Student: The target is coactosin-like protein from Neoptera: MALPTSLDKEAIREAYEDIRSNLTDNEWAVFKFDGLKIVCAAKGLGFDEFCAEFADNERAFGYIRIQMGDEMSKRSKFLFLTWIGPEVGVMQRAKMSTDKSIIKDVINE

The starting nanobody, numbered sequentially along its chain, is: QVQLQESGGGLVQPGGSLRLSCTASESFDNIFLIGWYRQISGKERELVARINLMGSSTDYSDSVKGRFTITRDNTKNTVYLQMNSLKRGDTAVYYCNALSVEGDTLYNIWGQGTQVTVSS

Folding the sequences together gives this model.
Amino acid sequence: MALPTSLDKEAIREAYEDIRSNLTDNEWAVFKFDGLKIVCAAKGLGFDEFCAEFADNERAFGYIRIQMGDEMSKRSKFLFLTWIGPEVGVMQRAKMSTDKSIIKDVINE
Amino acid sequence: QVQLQESGGGLVQPGGSLRLSCTASESFDNIFLIGWYRQISGKERELVARINLMGSSTDYSDSVKGRFTITRDNTKNTVYLQMNSLKRGDTAVYYCNALSVEGDTLYNIWGQGTQVTVSS
């Protein structure tokens, strides 16, 4: 039996728009589970700091702006990423596909 | 899932050079970042050099800038770390690390590590 996942929709959309529209210096946002609720757990810049948010015992989502292109032309690529730590249990791992769809719907609205 | 195989570690005198290799089990198409971390005995693992394969940029820690160069050969699915002007403080286990994506699922992949020892 799977309990319904909830979200802090305002915080998640605000973080998404911050990164997508380059409103601040932040390059990434990380969303984590506070119980059954998905929240914006961190925002920041620097790729090492982004990777440090993904702990072995946690589930998370990341939204990150990566600069692409050659020396003559640069453009941004935006990635929505799913993290399931190797120590995460089977029940939480099984929910991740559904939870991913839920947060993607909020972001894509 | 991508697997990483390292080689090239060894013993070298101060001022010497070594080249590390890290070969990925798949093409680089699904690898966002690939590079090298090191663990100096008694310390936490730290970044050495990294290639952003999506944006074709490189990052180096300050302690290795000008001495180490990371390069890639996409046809061999391999990155190299050329380490010049080695110092005793460079002694560490060097780990290849890749951040890869399958679909939209992120995987943080580590190699087994290779020992580099700088000693007279």

Tutor: The structures and changes in binding described here are all predictions, not measurements.

Student: What happens with Leu106 to Val and Asn108 to Asp, in the binder's CDR3?

Tutor: This mutant is predicted to bind worse, so the starting design remains the baseline. Neither is placed reliably on the target, so contacts cannot explain the difference.

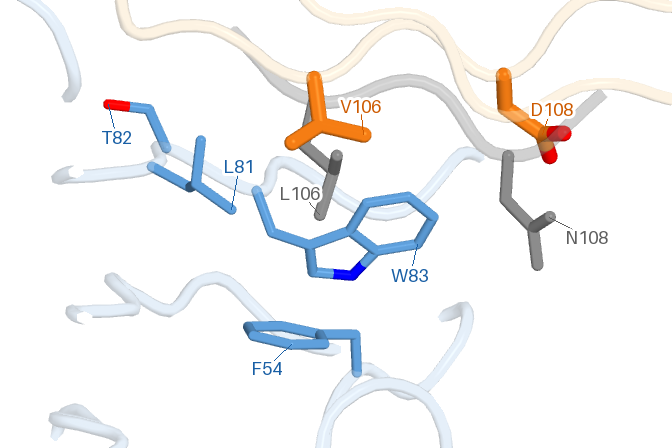
Leu106 to Val and Asn108 to Asp, with old side chains gray, new ones orange, and target Phe54, Leu81, Thr82 and Trp83 blue. In every panel, a dashed line is a polar contact in that particular model; the text counts only contacts that most of the models share.

Student: And Phe32 to Trp, in CDR1?

Tutor: The calculation favors it, and it becomes the baseline. The binder now has a defined pose, with Trp32 against target Phe47, Phe50, Ile66, Leu79 and Leu81. The larger ring probably covers this hydrophobic patch more fully.

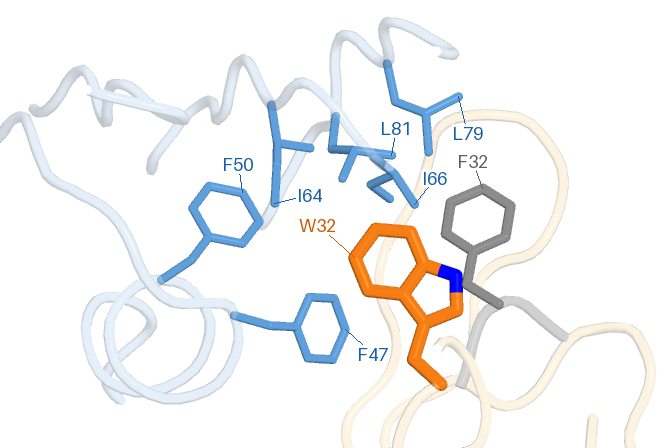
Phe32 to Trp, with target Phe47, Phe50, Ile66, Leu79 and Leu81.

Student: What about Val101 to Met and Leu106 to Ser, in CDR3?

Tutor: They are predicted to destabilize the complex greatly and are dropped. Val101 only grazes target Leu81, but Leu106 rests against target Phe54, Leu81 and Trp83 and shares a backbone hydrogen bond with target Thr82. The mutant has no reliable pose, plausibly because small, polar serine cannot replace that nonpolar packing, though methionine may contribute.

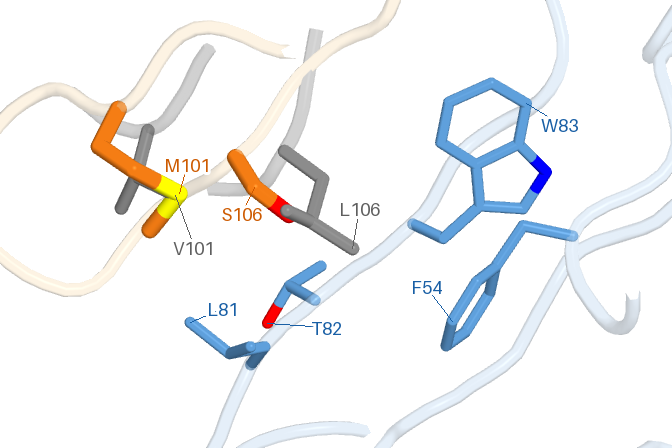
Leu106 to Ser and Val101 to Met, laid onto the earlier pose, with target Phe54, Leu81 and Trp83.

Student: How about Leu33 to Gly in CDR1, with Val101 to Pro and Asp104 to Ala in CDR3?

Tutor: Predicted binding is far worse, so the baseline stands. There, Leu33 touches target Phe47 and Cys51, while Asp104 makes a backbone hydrogen bond with target Thr82 and a salt bridge with target Lys100. The mutant cannot be placed with confidence. Glycine removes a packing side chain and proline may distort the loop, but their effects are not separated.

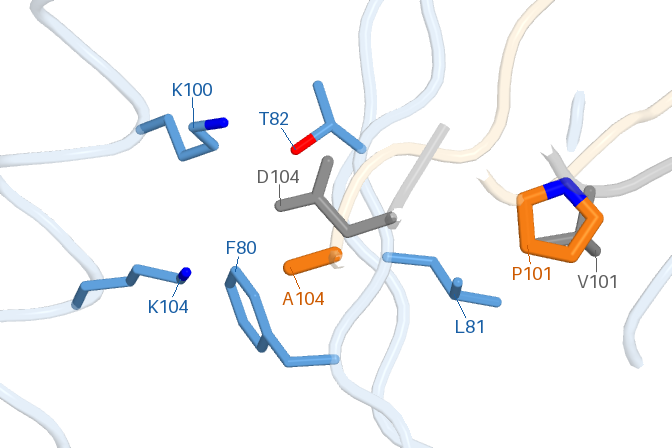
Asp104 to Ala and Val101 to Pro, with target Leu81, Thr82 and Lys100.

Student: What do Asp104 to Gly and Asn108 to Lys do in CDR3?

Tutor: They are predicted to stabilize the complex, and both are kept. Gly104 gives up the salt bridge to target Lys100 but retains the backbone bond with target Thr82. Lys108 lies against target Trp83, as asparagine does, and adds a salt bridge to target Asp56. The gain could come from that new charge pair, glycine's backbone freedom, or both.

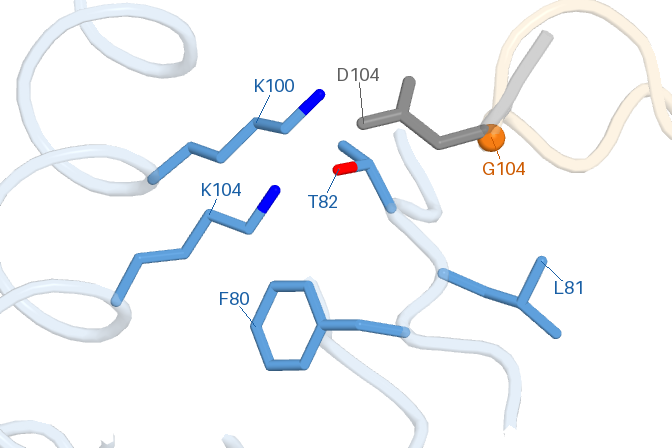
Asp104 to Gly, with target Phe80, Thr82 and Lys100.

Student: And Met54 to Val in CDR2, with Val101 to Leu, Gly103 to Asp and Thr105 to Glu in CDR3?

Tutor: This mutant is predicted to bind better and becomes the baseline. Val54 keeps methionine's contact with target Phe47, though both it and Trp32 lose target Ile66. Leu101 meets target Leu81 more fully than valine does, and Gly104 gains a further hydrogen bond to target Thr82. Position 103 still has no lasting contact, and 105 still only brushes that threonine. A closer CDR3 fit may explain the result, but no single mutation can be credited.

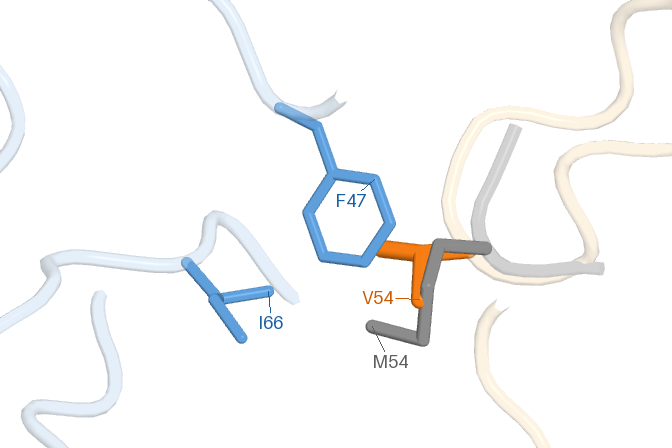
Met54 to Val, with target Phe47 and Ile66.

Student: What comes of Gly104 to Glu and Leu106 to Gly?

Tutor: The calculation strongly disfavors the pair, which is discarded. In the baseline, both CDR3 positions bond to the backbone of target Thr82, while the mutant has no dependable pose. Removing leucine's packing against target Phe54, Leu81 and Trp83 may leave that backbone pairing unsupported, and glutamate could also interfere.

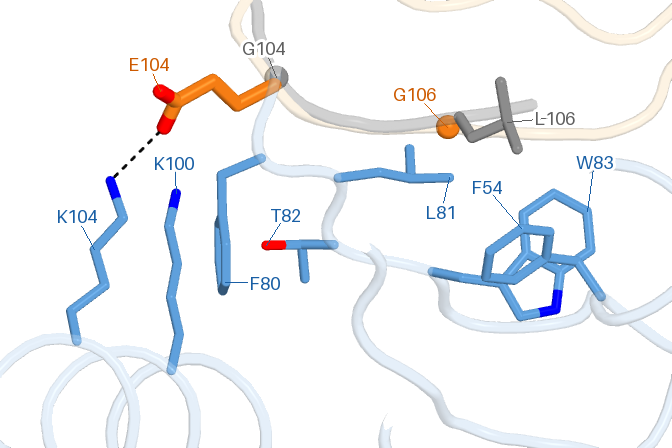
Gly104 to Glu and Leu106 to Gly, with target Phe54, Leu81, Thr82 and Trp83.

Student: How do Asn52 to Phe and Gly55 to Thr fare, in CDR2?

Tutor: Predicted binding improves, and both join the baseline. Position 52 trades target Phe47 for target Asp48 and Cys51. Where glycine has no stable contact, Thr55 touches target Phe47 and hydrogen-bonds to target Asp48, as binder Ser57 now does too. Binder Leu99 also reaches target Trp83. Better coverage of the target helix seems to outweigh contacts lost by Trp32, Leu33 and Gly104.

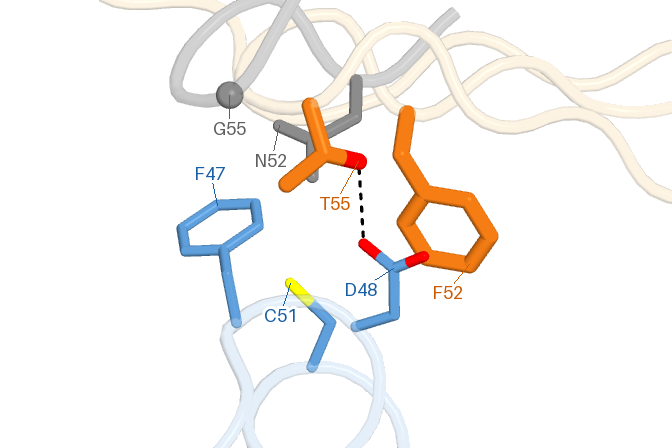
Asn52 to Phe and Gly55 to Thr, with target Phe47, Asp48 and Cys51.

Student: What about Trp32 to Leu in CDR1 and Val54 to Trp in CDR2?

Tutor: A large destabilization is predicted, so neither is kept. Leu32 retains target Phe47 and Cys51 but loses target Phe50 and Leu81. Trp54 reaches beyond target Phe47 to target Ile66 and Leu79. Those extra contacts apparently cannot replace a large ring at 32, or the bulk at 54 carries its own cost.

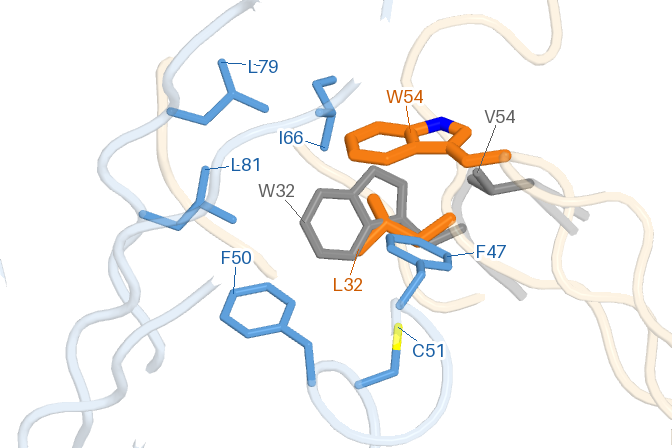
Trp32 to Leu and Val54 to Trp, with target Phe47, Phe50, Ile66, Leu79 and Leu81.

Student: And Leu106 to Ile alone?

Tutor: It is predicted to bind far worse, and leucine stays. Leucine's fit against target Phe54, Leu81 and Trp83 gives way to an uncertain pose. Isoleucine is the same size and also hydrophobic, but branches nearer the backbone, which suggests that this site selects for shape.

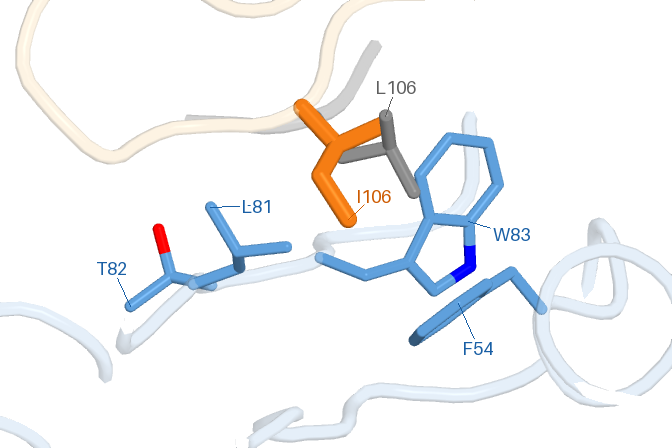
Leu106 to Ile, with target Phe54, Leu81, Thr82 and Trp83.

Student: What happens with Phe28 to Leu, Ser56 to Gly and Glu105 to Thr, one in each CDR?

Tutor: The combination is disfavored by the calculation, leaving the baseline unchanged. Binder positions 28 and 56 have no persistent contact before or after. Glu105 skims target Thr82 and Ile84, Thr105 only the former, and Leu33 loses target Cys51. These small differences do not clearly explain the result.

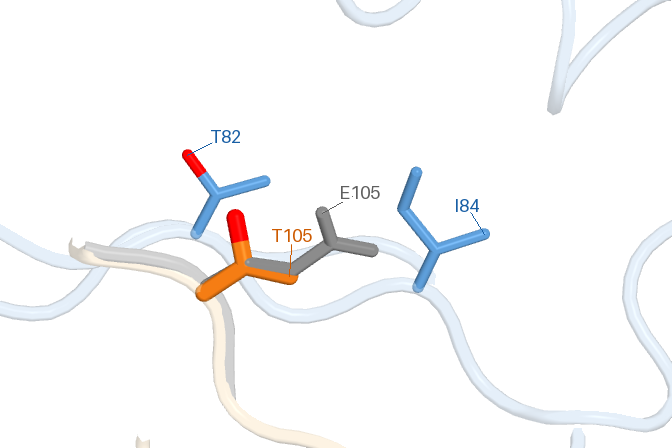
Glu105 to Thr, with target Thr82 and Ile84.

Student: How about Glu105 to Asn and Leu106 to Phe, in CDR3?

Tutor: Predicted binding falls sharply, and both are dropped. No trustworthy pose remains. Glu105 is marginal to the baseline interface, so the likelier cause is a rigid ring fitting poorly where leucine meets target Phe54, Leu81 and Trp83.

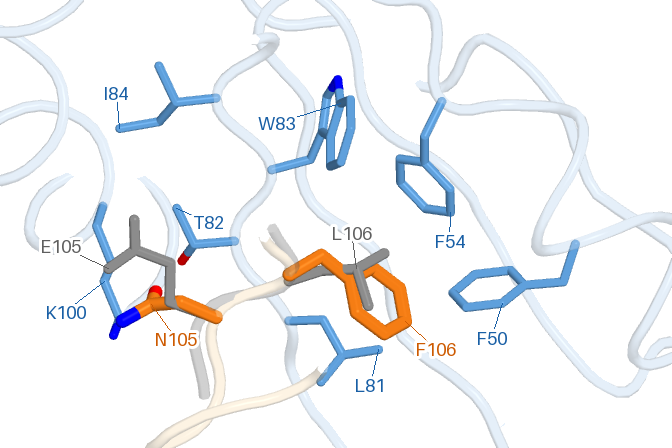
Leu106 to Phe and Glu105 to Asn, with target Phe54, Leu81, Trp83 and Ile84.

Student: And Leu33 to Val with Leu106 to Val?

Tutor: Together they are predicted to destabilize the complex severely, so the baseline holds. The mutant's placement is unresolved. Shorter side chains may fall short of target Cys51 from CDR1 and of target Phe54, Leu81 and Trp83 from CDR3. Valine also shares isoleucine's early branching.

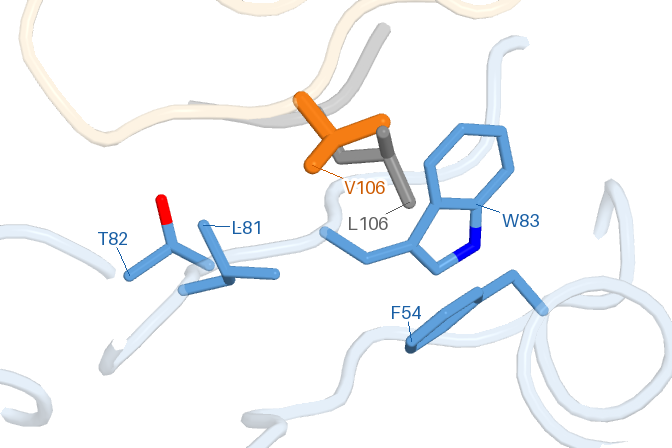
Leu106 to Val, with target Phe54, Leu81 and Trp83.

Student: What do Trp32 to Leu, Val54 to Leu and Leu106 to Tyr do?

Tutor: This mutant is heavily disfavored by the calculation and set aside. In the baseline, Trp32 and Val54 share target Phe47, while Trp32 and Leu106 share target Leu81. The mutant finds no convincing pose, perhaps because one hydrophobic anchor shrinks while the other becomes bulkier and more polar.

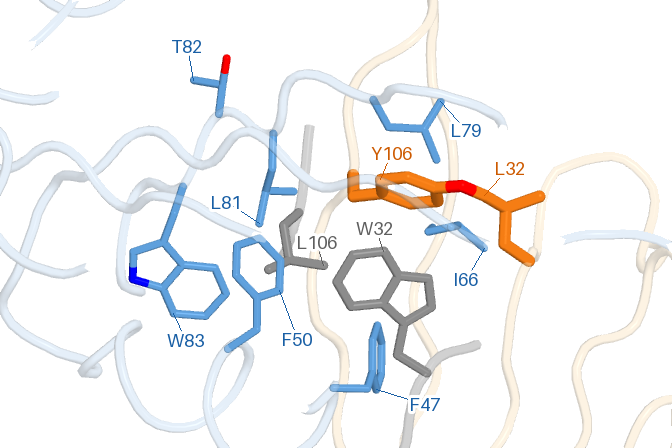
Leu106 to Tyr and Trp32 to Leu, with target Phe47, Phe50, Leu81 and Trp83.

Student: What about Leu33 to Ile in CDR1, with Ser100 to Pro and Tyr107 to Phe in CDR3?

Tutor: They are predicted to stabilize the complex and are carried forward. The pose shifts, and position 33 moves from target Cys51 to target Phe47. Pro100 grazes target Leu79, where serine has no regular partner. Tyr107 hardly reaches target Trp83, whereas Phe107 settles against it and target Cys51. Trp32 exchanges target Phe50 and Leu81 for target Ile64, Ile66 and Leu79. Losing the tyrosine hydroxyl may suit this nonpolar surface, but the gain belongs to the set.

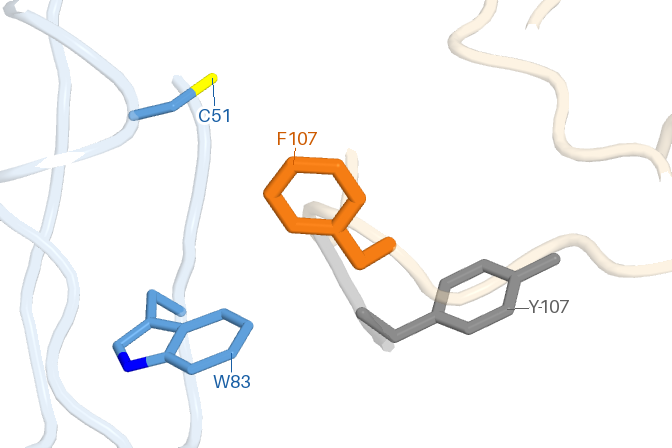
Tyr107 to Phe, with target Cys51 and Trp83.

Student: And Trp32 to Phe with Gly104 to Asp, restoring the starting residues there?

Tutor: The mutant is predicted to bind far worse and is not kept. In a shifted pose, Phe32 touches target Phe47, Phe50, Cys51 and Leu81 but lacks tryptophan's contacts with target Ile64, Ile66 and Leu79. Asp104 keeps the backbone bond with target Thr82 but loses the one with target Phe80, and binder Arg50 loses its salt bridge to target Asp48. Both mutations may loosen the hold on the target's strands.

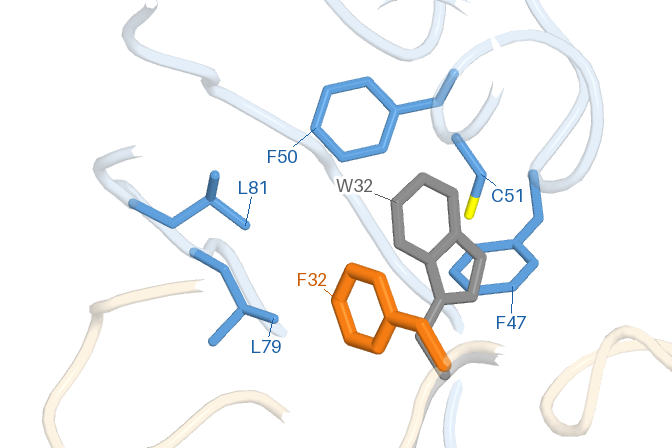
Trp32 to Phe, with the old binder laid onto the new pose, beside target Phe47, Phe50, Cys51, Leu79 and Leu81.

Student: Which design is best overall?

Tutor: The baseline that gains Ile33, Pro100 and Phe107. It is predicted to bind far better than the start, with a confidently modelled interface: QVQLQESGGGLVQPGGSLRLSCTASESFDNIWIIGWYRQISGKERELVARIFLVTSSTDYSDSVKGRFTITRDNTKNTVYLQMNSLKRGDTAVYYCNALPLEDGELFKIWGQGTQVTVSS

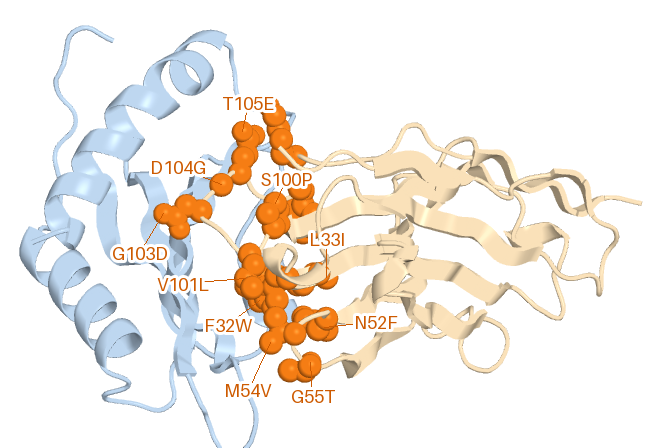
The final complex, with the target pale blue, the binder pale orange and side chains that differ from the start as orange spheres.

Student: What does this target want from a binder?

Tutor: The predictions favor two hydrophobic anchors, each supported by a single-mutation comparison: tryptophan at 32, against target Phe47, Ile64, Ile66 and Leu79, and leucine at 106, against target Phe50, Phe54, Leu81 and Trp83. They also favor CDR3 pairing with a target strand, through backbone bonds from Gly104 to target Phe80 and Thr82, and from Leu106 to that threonine.

The other substitutions are favored only in combination. Binder Ile33, Phe52, Val54, Leu101 and Phe107 extend the nonpolar surface. Complementary charges accompany it in the final model, with binder Arg50 meeting target Asp48 and binder Asp103 meeting target Lys104.

The calculations argue against shrinking Trp32 or replacing Leu106, even with isoleucine. Mutants that swap Gly104 for an acidic residue are disfavored too, although each also alters an anchor.